Which side chains suit a phage tail fiber protein?

The target is a phage tail fiber protein from Elioraea sp., and the binder is a minibinder of 64 residues. The binder covers a mixed surface. One part is greasy: target Phe12, Ala13, Ala16 and Leu17 on a helix, with Trp93 and Val94 on a nearby strand. Another part is acidic: target Asp115, Asp117, Glu119 and Glu121 lie along or beside an edge strand, with Glu90 not far from the basic Arg92. Target loops around Asn4 and Asn98 complete the site.

The starting binder lays helix 1 over the greasy part, pairs its strand 1 with target residues 115 to 121, and rests helix 2 on target Ser3 to Ala13. All structures here are computer models, and each verdict on binding is computed from them, not measured.

Target sequence: MASNLTTAGATFAMAALAGTYWLGLGTGQNPAGLVGEASTSGTGYARVPVIVTPSGPVGTNDSAATFTGFTVTQGAFTHGGLFTAQTGGECRWVGSLNAAVNIQAGVPITIQPGDLDVEVEVTA
Starting binder: MSEKTKKIYEKIADILTKAFIKYGASRKLNPNIDMSAKAFTIKLDTDKLSDKTIKELNELMAEA

Here is the predicted structure of the unmutated complex.
């Protein structure tokens, strides 16, 4: 017999996690978070704000998250991380992107509303 | 929001952050779905959490 959260508990959990985060792009993940994050010095890359809005046990981005201003091509990035700050901070979510993104000078990257989901899942 | 409630939320978020980093799984999309519609999906199955962690979360939620 195992204890678990109820659906109301999972909803409460997401409400505690919801808020403003900063999306970063990397090449991997480990227990500390995002690995191989794109270089910021003189490149035009910076983490971008994402608001994680709760709907029950699911958090999603209600507005677009857009990387603009790249001046240096850095190639393909396979992982995303949501951080508590634009620089430093704590990585609260990390995982593989459904498709790799390319950082190319002069080419923006946009994550559309609803494309970013995090969930506290209670199974029966 | 009171300072007490805010601190409780922070403790819950800290526990869940560690759980998401350790146990979170990126959901693979159906190959028939437009990949541009979902960029980043992570689920935490709460069955992965220890009984101690669940108890701690439930106690914090009750205090809030």
């Amino acid at each position: 017999m195992a204890s678990n959260l109820t659906t109301a508990g999972a909803t409460f959990a997401m409400a505690a996690l919801a808020g403003t985060y900063w999306l970063g792009l990397g090449t991997g993940q480990n227990p500390a978070g995002l690995v191989g994050e794109a270089s910021t010095s003189g490149t035009g890359y910076a983490r971008v704000p994402v608001i994680v809005t709760p709907s029950g046990p699911v958090g999603t981005n209600d507005s677009a998250a857009t990387f603009t201003g790249f001046t240096v091509t850095q190639g393909a990035f396979t992982h995303g991380g949501l951080f508590t700050a634009q620089t430093g901070g704590e990585c609260r979510w990390v995982g593989s992107l459904n498709a790799a993104v390319n950082i190319q000078a002069g080419v923006p990257i946009t994550i559309q509303p609803g494309d970013l989901d995090v969930e506290v899942e209670v199974t029966a | 929001m009171s300072e007490k409630t805010k601190k409780i939320y922070e403790k819950i978020a800290d526990i869940l952050t560690k759980a998401f980093i350790k146990y979170g799984a990126s959901r693979k999309l159906n190959p028939n779905i437009d990949m541009s519609a979902k960029a980043f999906t992570i689920k935490l199955d709460t069955d992965k959490l220890s009984d101690k962690t669940i108890k701690e979360l439930n106690e914090l939620m009750a205090e809030a």

Each design below is compared with the current lead, which at first is the starting binder.

1. Q: The substitutions are Ile21Glu, Ser36Phe and Ala64Glu. Ile21, on helix 1, packs on target Pro31, Cys91, Trp93 and Val94; Ser36, in a loop, has no steady contact; Ala64, at the C-terminus, packs on target Phe12. How does the trio fare?
A: It scores far below the current lead, which stays as it was. The model gives no reliable placement, so new contacts cannot be read. A likely factor is the negative charge that Ile21Glu brings to a largely greasy patch.

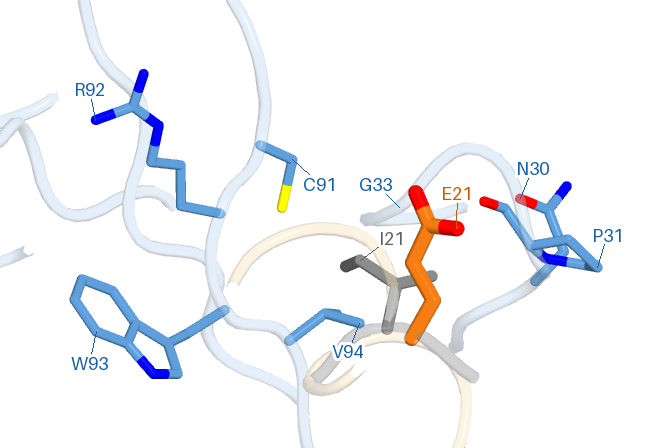
Close-up of Ile21Glu laid onto the earlier design's pose, with the old side chain gray, the new one orange and target residues including Pro31, Cys91, Trp93 and Val94 blue. In every panel, a dashed line is a polar contact in that particular model; the text goes by what most predictions agree on, which may be fewer bonds.

2. Q: Now take Phe20Trp, Ser26Asp and Lys38Ile. Phe20, on helix 1, packs on target Leu17, Trp93, Glu119 and Val120. The Ser26 side chain hydrogen-bonds to the backbone of target Ser96. Lys38, in the loop before strand 1, forms a salt bridge with target Asp117 and packs on Asp115. What is the predicted effect?
A: The combination is predicted to be strongly damaging, and the current lead is kept. The modelled complex is too uncertain to show what the new residues touch. Lys38Ile removes a positive charge that faces two target aspartates, which may contribute.

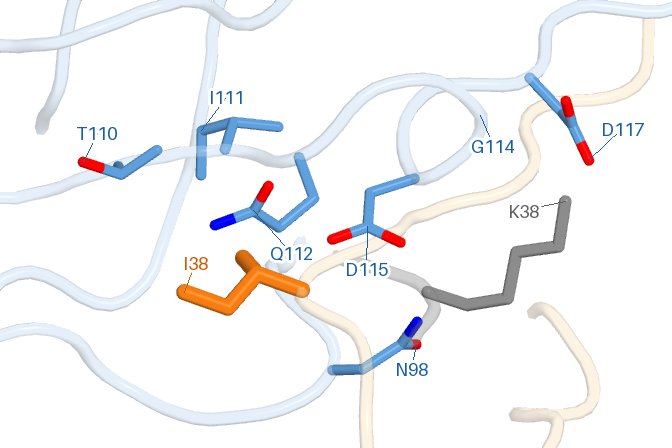
Close-up of Lys38Ile laid onto the earlier design's pose, with target residues including Asn98, Gly114, Asp115 and Asp117.

3. Q: Consider Leu16Pro, Leu44Tyr and Asn58Val. Leu16, on helix 1, packs on target Ala13 and Leu17; Leu44, on strand 1, pairs through its backbone with target Glu119 and Glu121; Asn58, on helix 2, only brushes target Asn4 and Leu5. Can the interface absorb all three?
A: Affinity is expected to fall sharply, so none of the three is carried forward. No dependable binding arrangement emerges from the model. Proline is a poor fit inside a helix, so Leu16Pro is a plausible contributor, though the design does not isolate it.

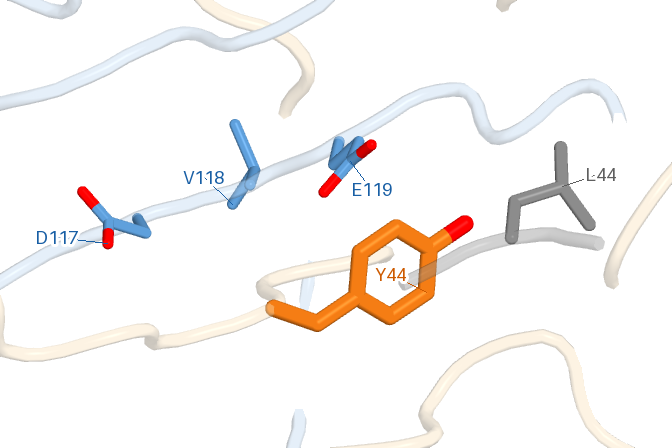
Close-up of Leu44Tyr laid onto the earlier design's pose, with target Asp117, Val118 and Glu119.

4. Q: Two substitutions come next, Ala37Ile and Lys43Ala. Ala37, in the loop before strand 1, makes slight contact with target Asp115, while Lys43, on the strand, packs on target Glu119. Is the pair an improvement?
A: Predicted binding is reduced, and the current lead stands. Ile37 still makes only slight contact with Asp115, and Ala43 now just grazes target Glu119 and Glu121. Elsewhere Arg27 gains a salt bridge with target Glu121, but Leu29 loses Asn98, and Phe40 loses Val94 and Gly95. The loss of lysine's positive charge beside acidic residues may explain part of the drop.

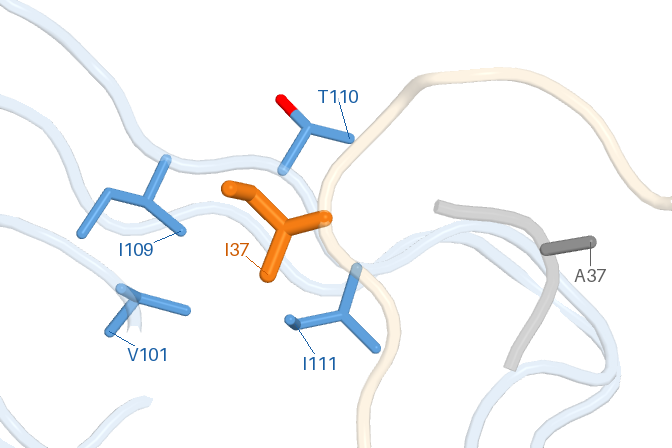
Close-up of Ala37Ile, with the old binder laid onto the new pose and target Val101, Ile109, Thr110 and Ile111 drawn.

5. Q: This design combines Ile21Val, Ser26Asn and Ser36Asp. Ile21 packs on target Pro31, Cys91, Trp93 and Val94, the Ser26 side chain bonds to the backbone of target Ser96, and Ser36 lacks a steady partner. Does the set help?
A: It scores below the current lead, which is retained. Asn26 keeps the bond to the Ser96 backbone, adds one to Ser96 itself and packs on Gly95, while the backbone of Asp36 bonds to target Asn98. Val21, however, packs only on Pro31. The smaller valine probably fills the greasy patch less well, a loss the new polar contacts may not repay.

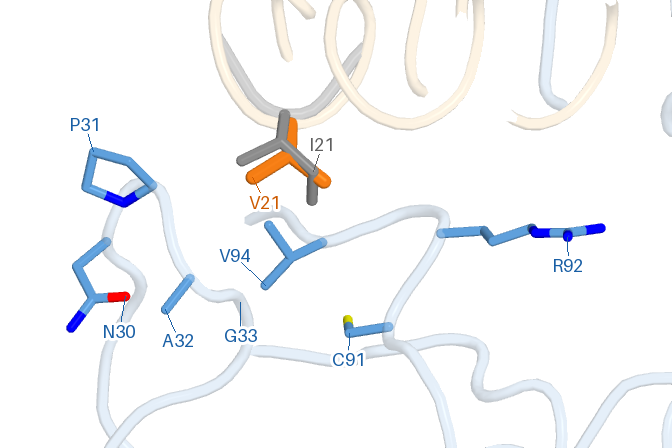
Close-up of Ile21Val, with target residues including Pro31, Cys91, Arg92 and Val94.

6. Q: Here the substitutions are Phe20Tyr, Ala37Thr and Thr46Val. Phe20 packs on target Leu17, Trp93, Glu119 and Val120, and Ala37 lightly touches Asp115. Thr46, in the loop after strand 1, hydrogen-bonds to target Asn4 and, through side chain and backbone, to the backbone of Glu121. What follows?
A: A large predicted loss follows, and the current lead is unchanged. The binder's position on the target is left unresolved. Valine lacks threonine's hydroxyl, so the side-chain hydrogen bonds of Thr46 cannot be kept; that may matter here.

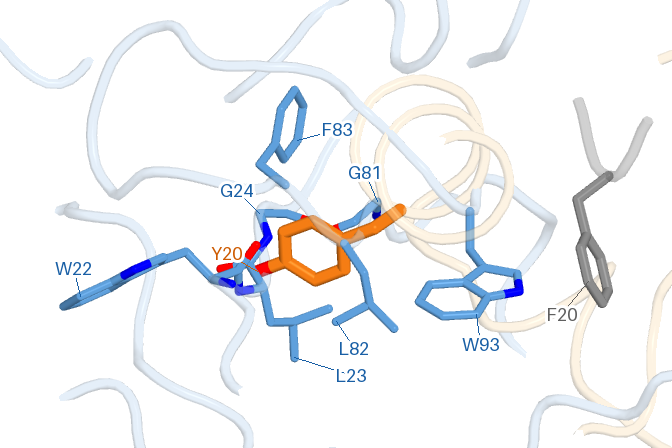
Close-up of Phe20Tyr laid onto the earlier design's pose, with target residues including Leu23, Leu82, Phe83 and Trp93.

7. Q: Leu16Met and Asp47Ser are made together. Leu16 packs on target Ala13 and Leu17; Asp47, in the loop after strand 1, hydrogen-bonds to target Asn4 and Thr123. Where does the pair rank?
A: It scores far above the current lead and replaces it, so Met16 and Ser47 are carried forward. Met16 keeps Ala13 and Leu17 and also reaches target Val120, whereas Ser47 only skims Asn4 and Thr123. Ser26 gains packing on target Gly95, and Thr17 loses Glu90. Methionine's longer greasy side chain may be the reason, but the two substitutions are not separated.

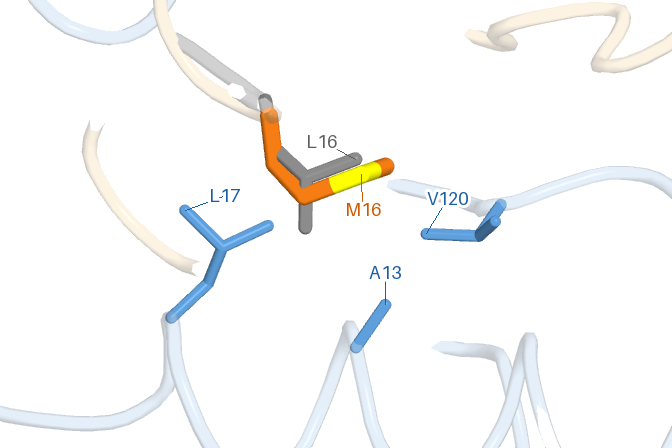
Close-up of Leu16Met, with target Ala13, Leu17 and Val120.

8. Q: Against the new lead, try Met16Val, Ala39Val and Leu57Ala. Met16 packs on target Ala13, Leu17 and Val120. Ala39, just before strand 1, pairs through its backbone with target Asn98 and Asp115 and packs on Ile111. Leu57, on helix 2, packs on target Leu5. Does the lead survive?
A: It does: the design is expected to reduce affinity greatly. The model cannot place the binder with any assurance. Valine and alanine are smaller than the methionine and leucine they replace, so lost greasy contact is one possible reason.

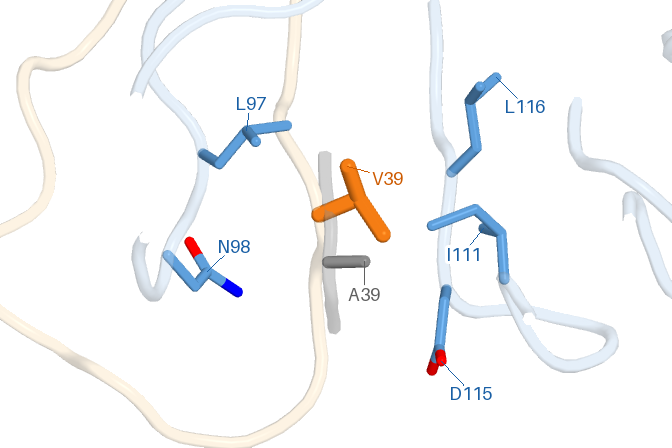
Close-up of Ala39Val, with target Leu97, Asn98, Ile111, Asp115 and Leu116.

9. Q: Next come Thr17Glu, Ile21Val and Lys28Glu. Thr17, on helix 1, hydrogen-bonds to and packs on target Arg92; Ile21 packs on target Pro31, Cys91, Arg92, Trp93 and Val94; Lys28, in the following loop, packs on Ser96. Is the exchange favorable?
A: The exchange is predicted to be very damaging, and the lead does not change. Glu17 does form a salt bridge with target Arg92 and a hydrogen bond to target Tyr21. Val21 keeps only Pro31 and Arg92, and Glu28 hardly meets Asn98. The smaller Val21 loses target Trp93, which may cost more than the new salt bridge returns.

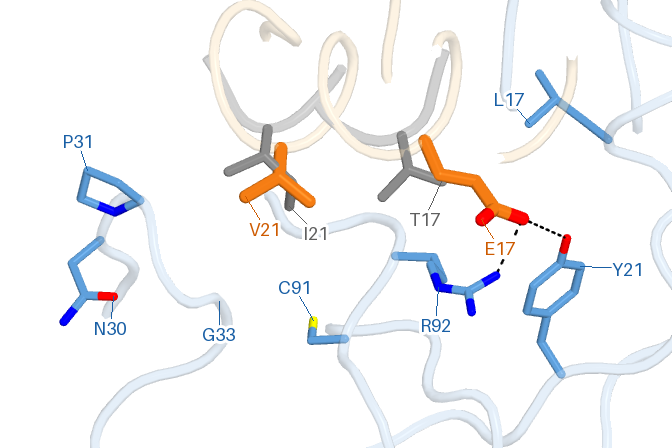
Close-up of Ile21Val and Thr17Glu, with target residues including Leu17, Tyr21, Pro31, Cys91 and Arg92.

10. Q: What happens with Ala13Phe and Phe40Lys? Ala13, on helix 1, lightly touches target Ala16, Leu17 and Arg92. Phe40, on strand 1, packs on target Leu23, Gly80, Leu82, Val94, Gly95, Leu97 and Leu116, and its backbone pairs with Asp115 and Asp117.
A: Predicted binding is much reduced, leaving the current lead in place. No trustworthy set of contacts comes out of the model. Phe40Lys places a charged side chain among mostly greasy neighbors, a likely though unisolated cause.

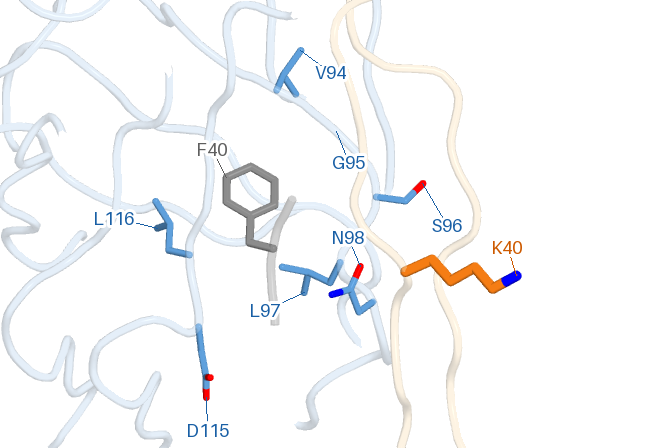
Close-up of Phe40Lys laid onto the earlier design's pose, with target residues including Val94, Gly95, Leu97 and Leu116.

11. Q: Phe40Trp is paired with Leu44Lys. Phe40 has the same broad set of greasy contacts as before, and Leu44 pairs through its backbone with target Glu119 and Glu121. Does a larger aromatic ring, with a lysine nearby, raise the score?
A: No; the design scores far below the current lead, and neither substitution is kept. The predicted pose is too doubtful to interpret. Tryptophan may simply be too large for a site that phenylalanine already fills.

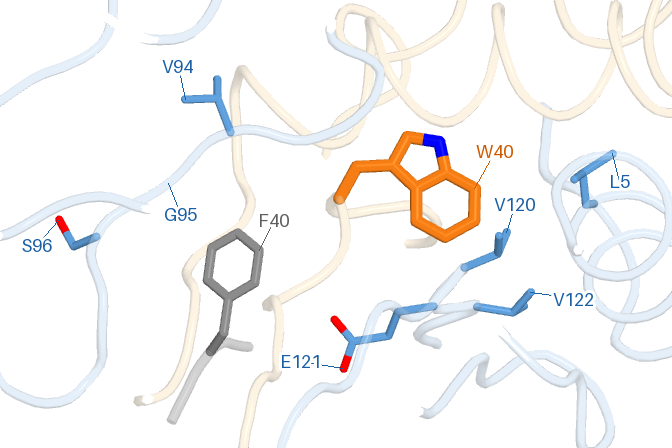
Close-up of Phe40Trp laid onto the earlier design's pose, with target residues including Leu5, Val94, Gly95 and Val120.

12. Q: The next set is Ile21Glu, Leu29Gln and Lys38Asp. Ile21 packs across target Pro31, Cys91, Arg92, Trp93 and Val94. Leu29, in the loop after helix 1, packs on target Asn98 and Ala99. Lys38 holds its salt bridge with target Asp117. How is affinity expected to respond?
A: It is expected to drop steeply, so the lead remains. Glu21 packs only on Pro31, Gln29 keeps Asn98 but not Ala99, and Asp38 sits close to target Asp115. Phe40 also loses Leu23 and Gly95. Like charges repel, so Lys38Asp probably contributes.

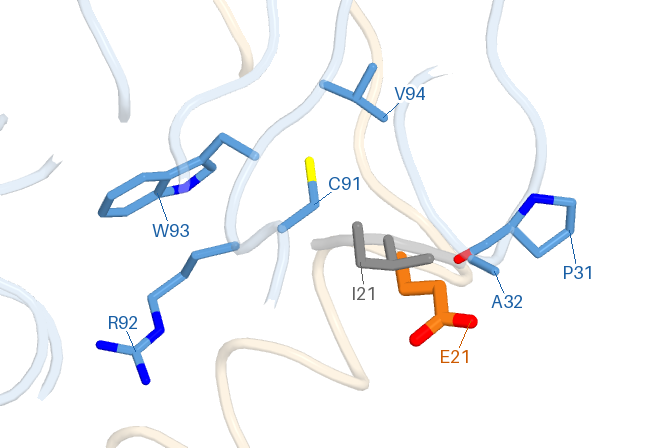
Close-up of Ile21Glu, with target residues including Pro31, Cys91, Arg92, Trp93 and Val94.

13. Q: Arg27Val, Ile42Val and Asp45Pro are tested together. Arg27, in the loop after helix 1, lightly touches target Ser96 and Asn98. Ile42, on strand 1, packs on target Trp93 and Val94 and pairs through its backbone with Asp117 and Glu119. Asp45, at the strand's end, hydrogen-bonds to Thr123. Are these changes tolerated?
A: They are not; a large loss is predicted, and the lead is kept. Val27 has no steady contact, and Pro45 barely meets Glu121 and Thr123. Val42 retains the backbone pairing but no longer packs on Trp93 or Val94, perhaps because its side chain is shorter.

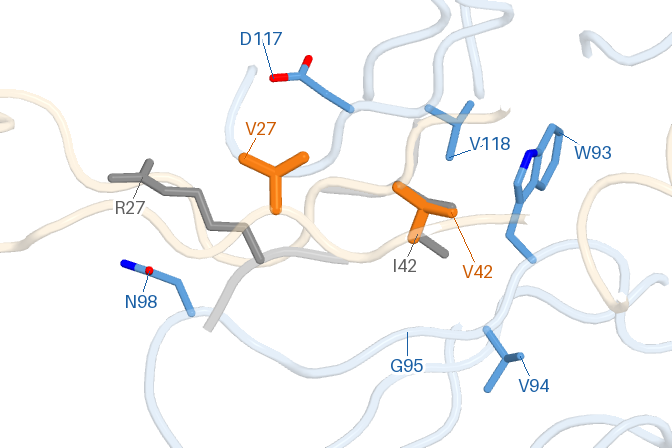
Close-up of Ile42Val and Arg27Val, with target residues including Trp93, Val94, Asn98 and Asp117.

14. Q: Asp45Pro returns, now with Leu29Pro and Ala39Gly. Leu29 packs on target Asn98 and Ala99; Ala39 pairs through its backbone with Asn98 and Asp115 and packs on Ile111; Asp45 hydrogen-bonds to Thr123. What is the verdict?
A: Predicted binding is improved, and all three substitutions join the new lead. Pro29 still packs on Asn98, Gly39 keeps its backbone pairing with Asn98 but not Asp115, and Pro45 makes only faint contact. Lys38 gains target Val101 and Ile111, Ile42 gains Gly95, and Phe40 loses Leu23 and Gly95. This mixture of gains and losses does not explain the improvement.

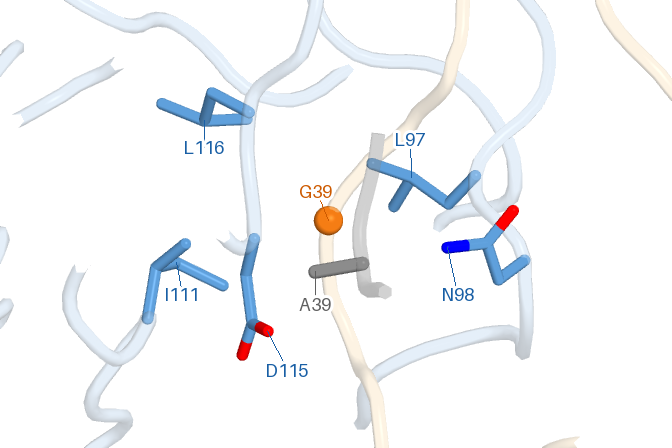
Close-up of Ala39Gly, with target Leu97, Asn98, Ile111, Asp115 and Leu116.

15. Q: Onto that lead go Thr17Ala, Ser26Asn and Ala37Gly. Thr17 hydrogen-bonds to and packs on target Arg92; Ser26 packs on Gly95 and Ser96, and its side chain bonds to the Ser96 backbone; Ala37 lightly touches Asn98, Ala99 and Asp115. Is there a gain?
A: There is a predicted gain, and the three substitutions are carried forward. Ala17 still packs on Arg92 without the hydrogen bond, Gly37 touches as lightly as Ala37 did, and Asn26 adds a hydrogen bond to Ser96. Arg27 gains a salt bridge with target Glu121, while Asp14 loses one with Arg92. Asparagine's extra polar contact may help, though the same contact appears in design 5, which scores below its lead.

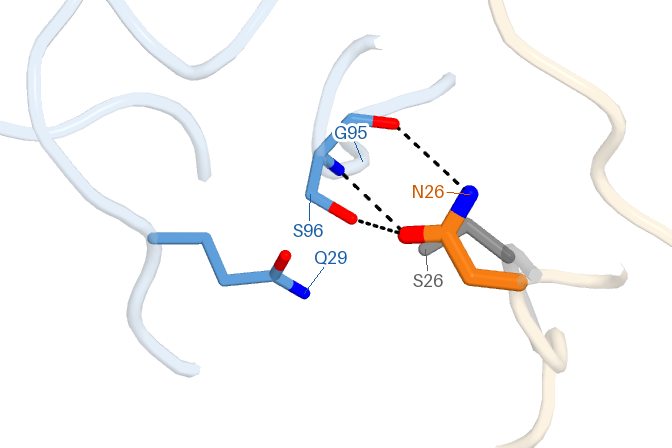
Close-up of Ser26Asn, with target Gln29, Gly95 and Ser96.

16. Q: Arg27Glu and Pro29Asp both fall in the loop after helix 1. Arg27 forms a salt bridge with target Glu121, and Pro29 packs on Asn98. What does changing both do?
A: Predicted binding is essentially unchanged, and the current lead is retained. Glu27 just touches Asn98, and Asp29 has no steady contact. Lys28 gains a hydrogen bond to target Ser96, which may offset the lost salt bridge.

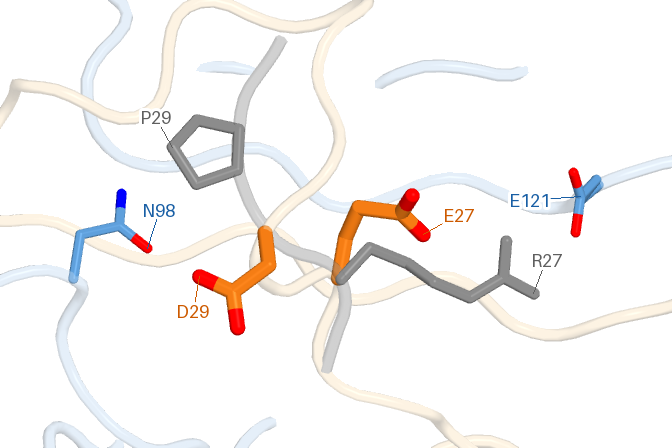
Close-up of Arg27Glu and Pro29Asp, with target Asn98 and Glu121.

17. Q: Turn to Ile42Ala, Leu49Ile and Ala64Val. Ile42 packs on target Trp93 and Val94, with backbone pairing to Asp117 and Glu119; Leu49, in the loop before helix 2, packs on Leu5; Ala64 packs on Phe12. Does the interface hold?
A: The design scores far below the lead, which is not replaced. Ala42 keeps its backbone pairing but loses Trp93 and Val94, Ile49 loses Leu5, and Val64 still packs on Phe12. Salt bridges from Arg27 to Glu121 and from Lys43 to Glu119 also vanish. Alanine is probably too small to cover the greasy patch under position 42.

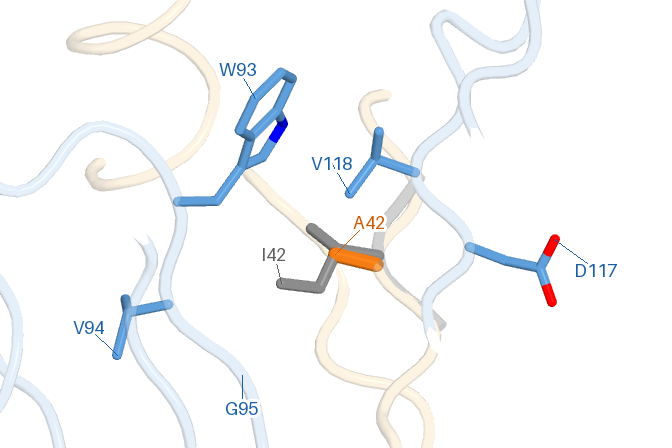
Close-up of Ile42Ala, with target Trp93, Val94, Gly95, Asp117 and Val118.

18. Q: Ile21Leu, Leu49Phe and Met61Ile exchange one greasy side chain for another. Ile21 packs on target Cys91, Arg92 and Trp93, Leu49 on Leu5, and Met61, on helix 2, on Gly9, Phe12 and Ala13. Are such similar residues interchangeable?
A: Not in this combination, which is predicted to be highly damaging; the lead stays. Leu21 loses Cys91, Phe49 scarcely reaches Leu5, and Ile61 loses Ala13. Thr46 also loses its contacts with Asn4 and Leu5. Shape may matter as well as greasiness, but the design cannot say at which position.

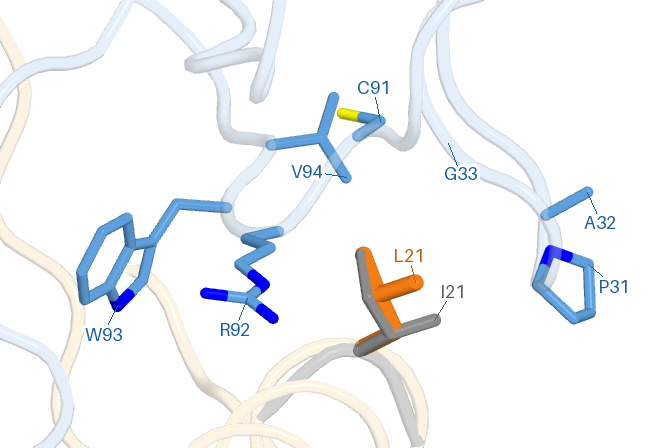
Close-up of Ile21Leu, with target residues including Pro31, Cys91, Arg92 and Trp93.

19. Q: Finally in this set come Ile21Ala, Thr41Ile and Ser47Gly. Ile21 packs on target Cys91, Arg92 and Trp93; Thr41, on strand 1, packs on Asp117; Ser47 hydrogen-bonds to Thr123 through both backbone and side chain. What is the result?
A: Affinity is expected to be reduced, and the lead is unchanged. Ala21 hardly touches Pro31, Ile41 still packs on Asp117, and the backbone of Gly47 bonds to Asn4 instead of Thr123. Thr46 also loses its bond to Asn4 and its backbone pairing with Glu121. The small Ala21 leaves much of the greasy patch uncovered, a likely part of the loss.

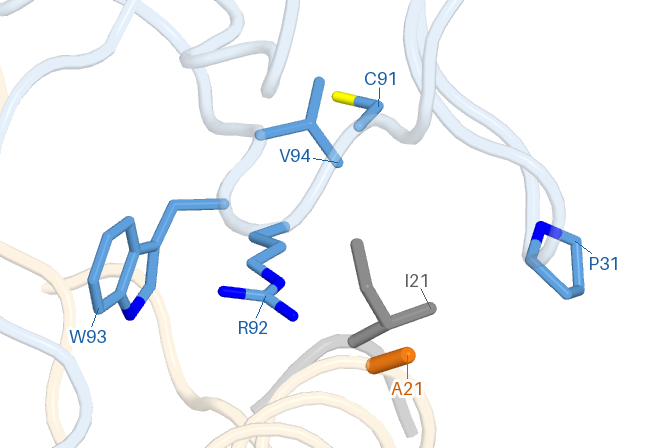
Close-up of Ile21Ala, with target Pro31, Cys91, Arg92, Trp93 and Val94.

The best design overall is design 15, which scores far above the starting binder. It carries Leu16Met, Thr17Ala, Ser26Asn, Leu29Pro, Ala37Gly, Ala39Gly, Asp45Pro and Asp47Ser.

Final binder: MSEKTKKIYEKIADIMAKAFIKYGANRKPNPNIDMSGKGFTIKLPTSKLSDKTIKELNELMAEA

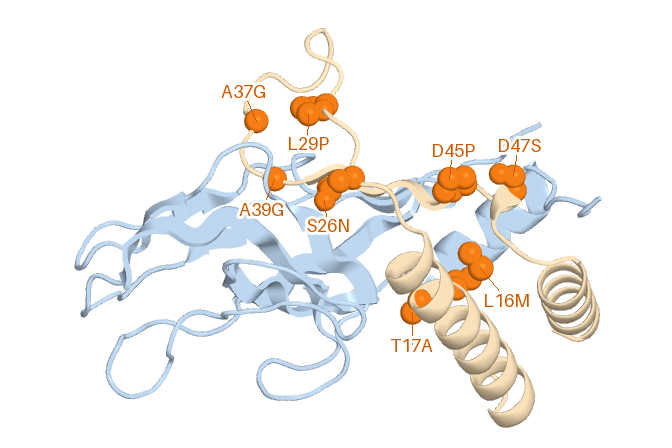
The whole final complex, with the target pale blue, the binder pale orange and the side chains that differ from the start shown as orange spheres.

What does this target want from a binder? The predictions favor a greasy core built from binder positions 16, 20, 21, 40 and 42. Position 21 favors isoleucine: glutamate, valine, leucine and alanine all appear only in designs that score below their lead. Position 42 also favors isoleucine over valine or alanine, and positions 20 and 40 favor phenylalanine over the alternatives tried. Methionine at 16 arrives with a large gain, shared with Ser47. Because every design changes several residues, these are consistent patterns, not isolated effects.

Next to the target's acidic strand, the predictions favor lysine at binder positions 38 and 43. Replacing Lys38 with isoleucine or aspartate, or Lys43 with alanine, accompanies a loss each time. Thr46 offers hydrogen bonds to target Asn4 and the Glu121 backbone, and its one replacement, valine, comes in a losing set. On helix 2 and the loop before it, Leu49, Leu57 and Met61 supply greasy contacts that are best kept.

The loops look more forgiving. Glycine at 37 and 39 and proline at 29 belong to improved designs, while bulkier residues at 37 and 39 appear only in weaker ones. Changing positions 27 and 29 together to acidic residues leaves the prediction level. Asn26 and Pro45 each occur in both a losing and a winning set, so their own effects remain open.

What to avoid, on this evidence, is charge within the greasy core, acidic side chains facing target Asp115 and Asp117, and small residues where Ile21 and Ile42 cover target Trp93. A new salt bridge, such as the one from Glu17 to target Arg92, is no guarantee of a better prediction when greasy contact is lost alongside it.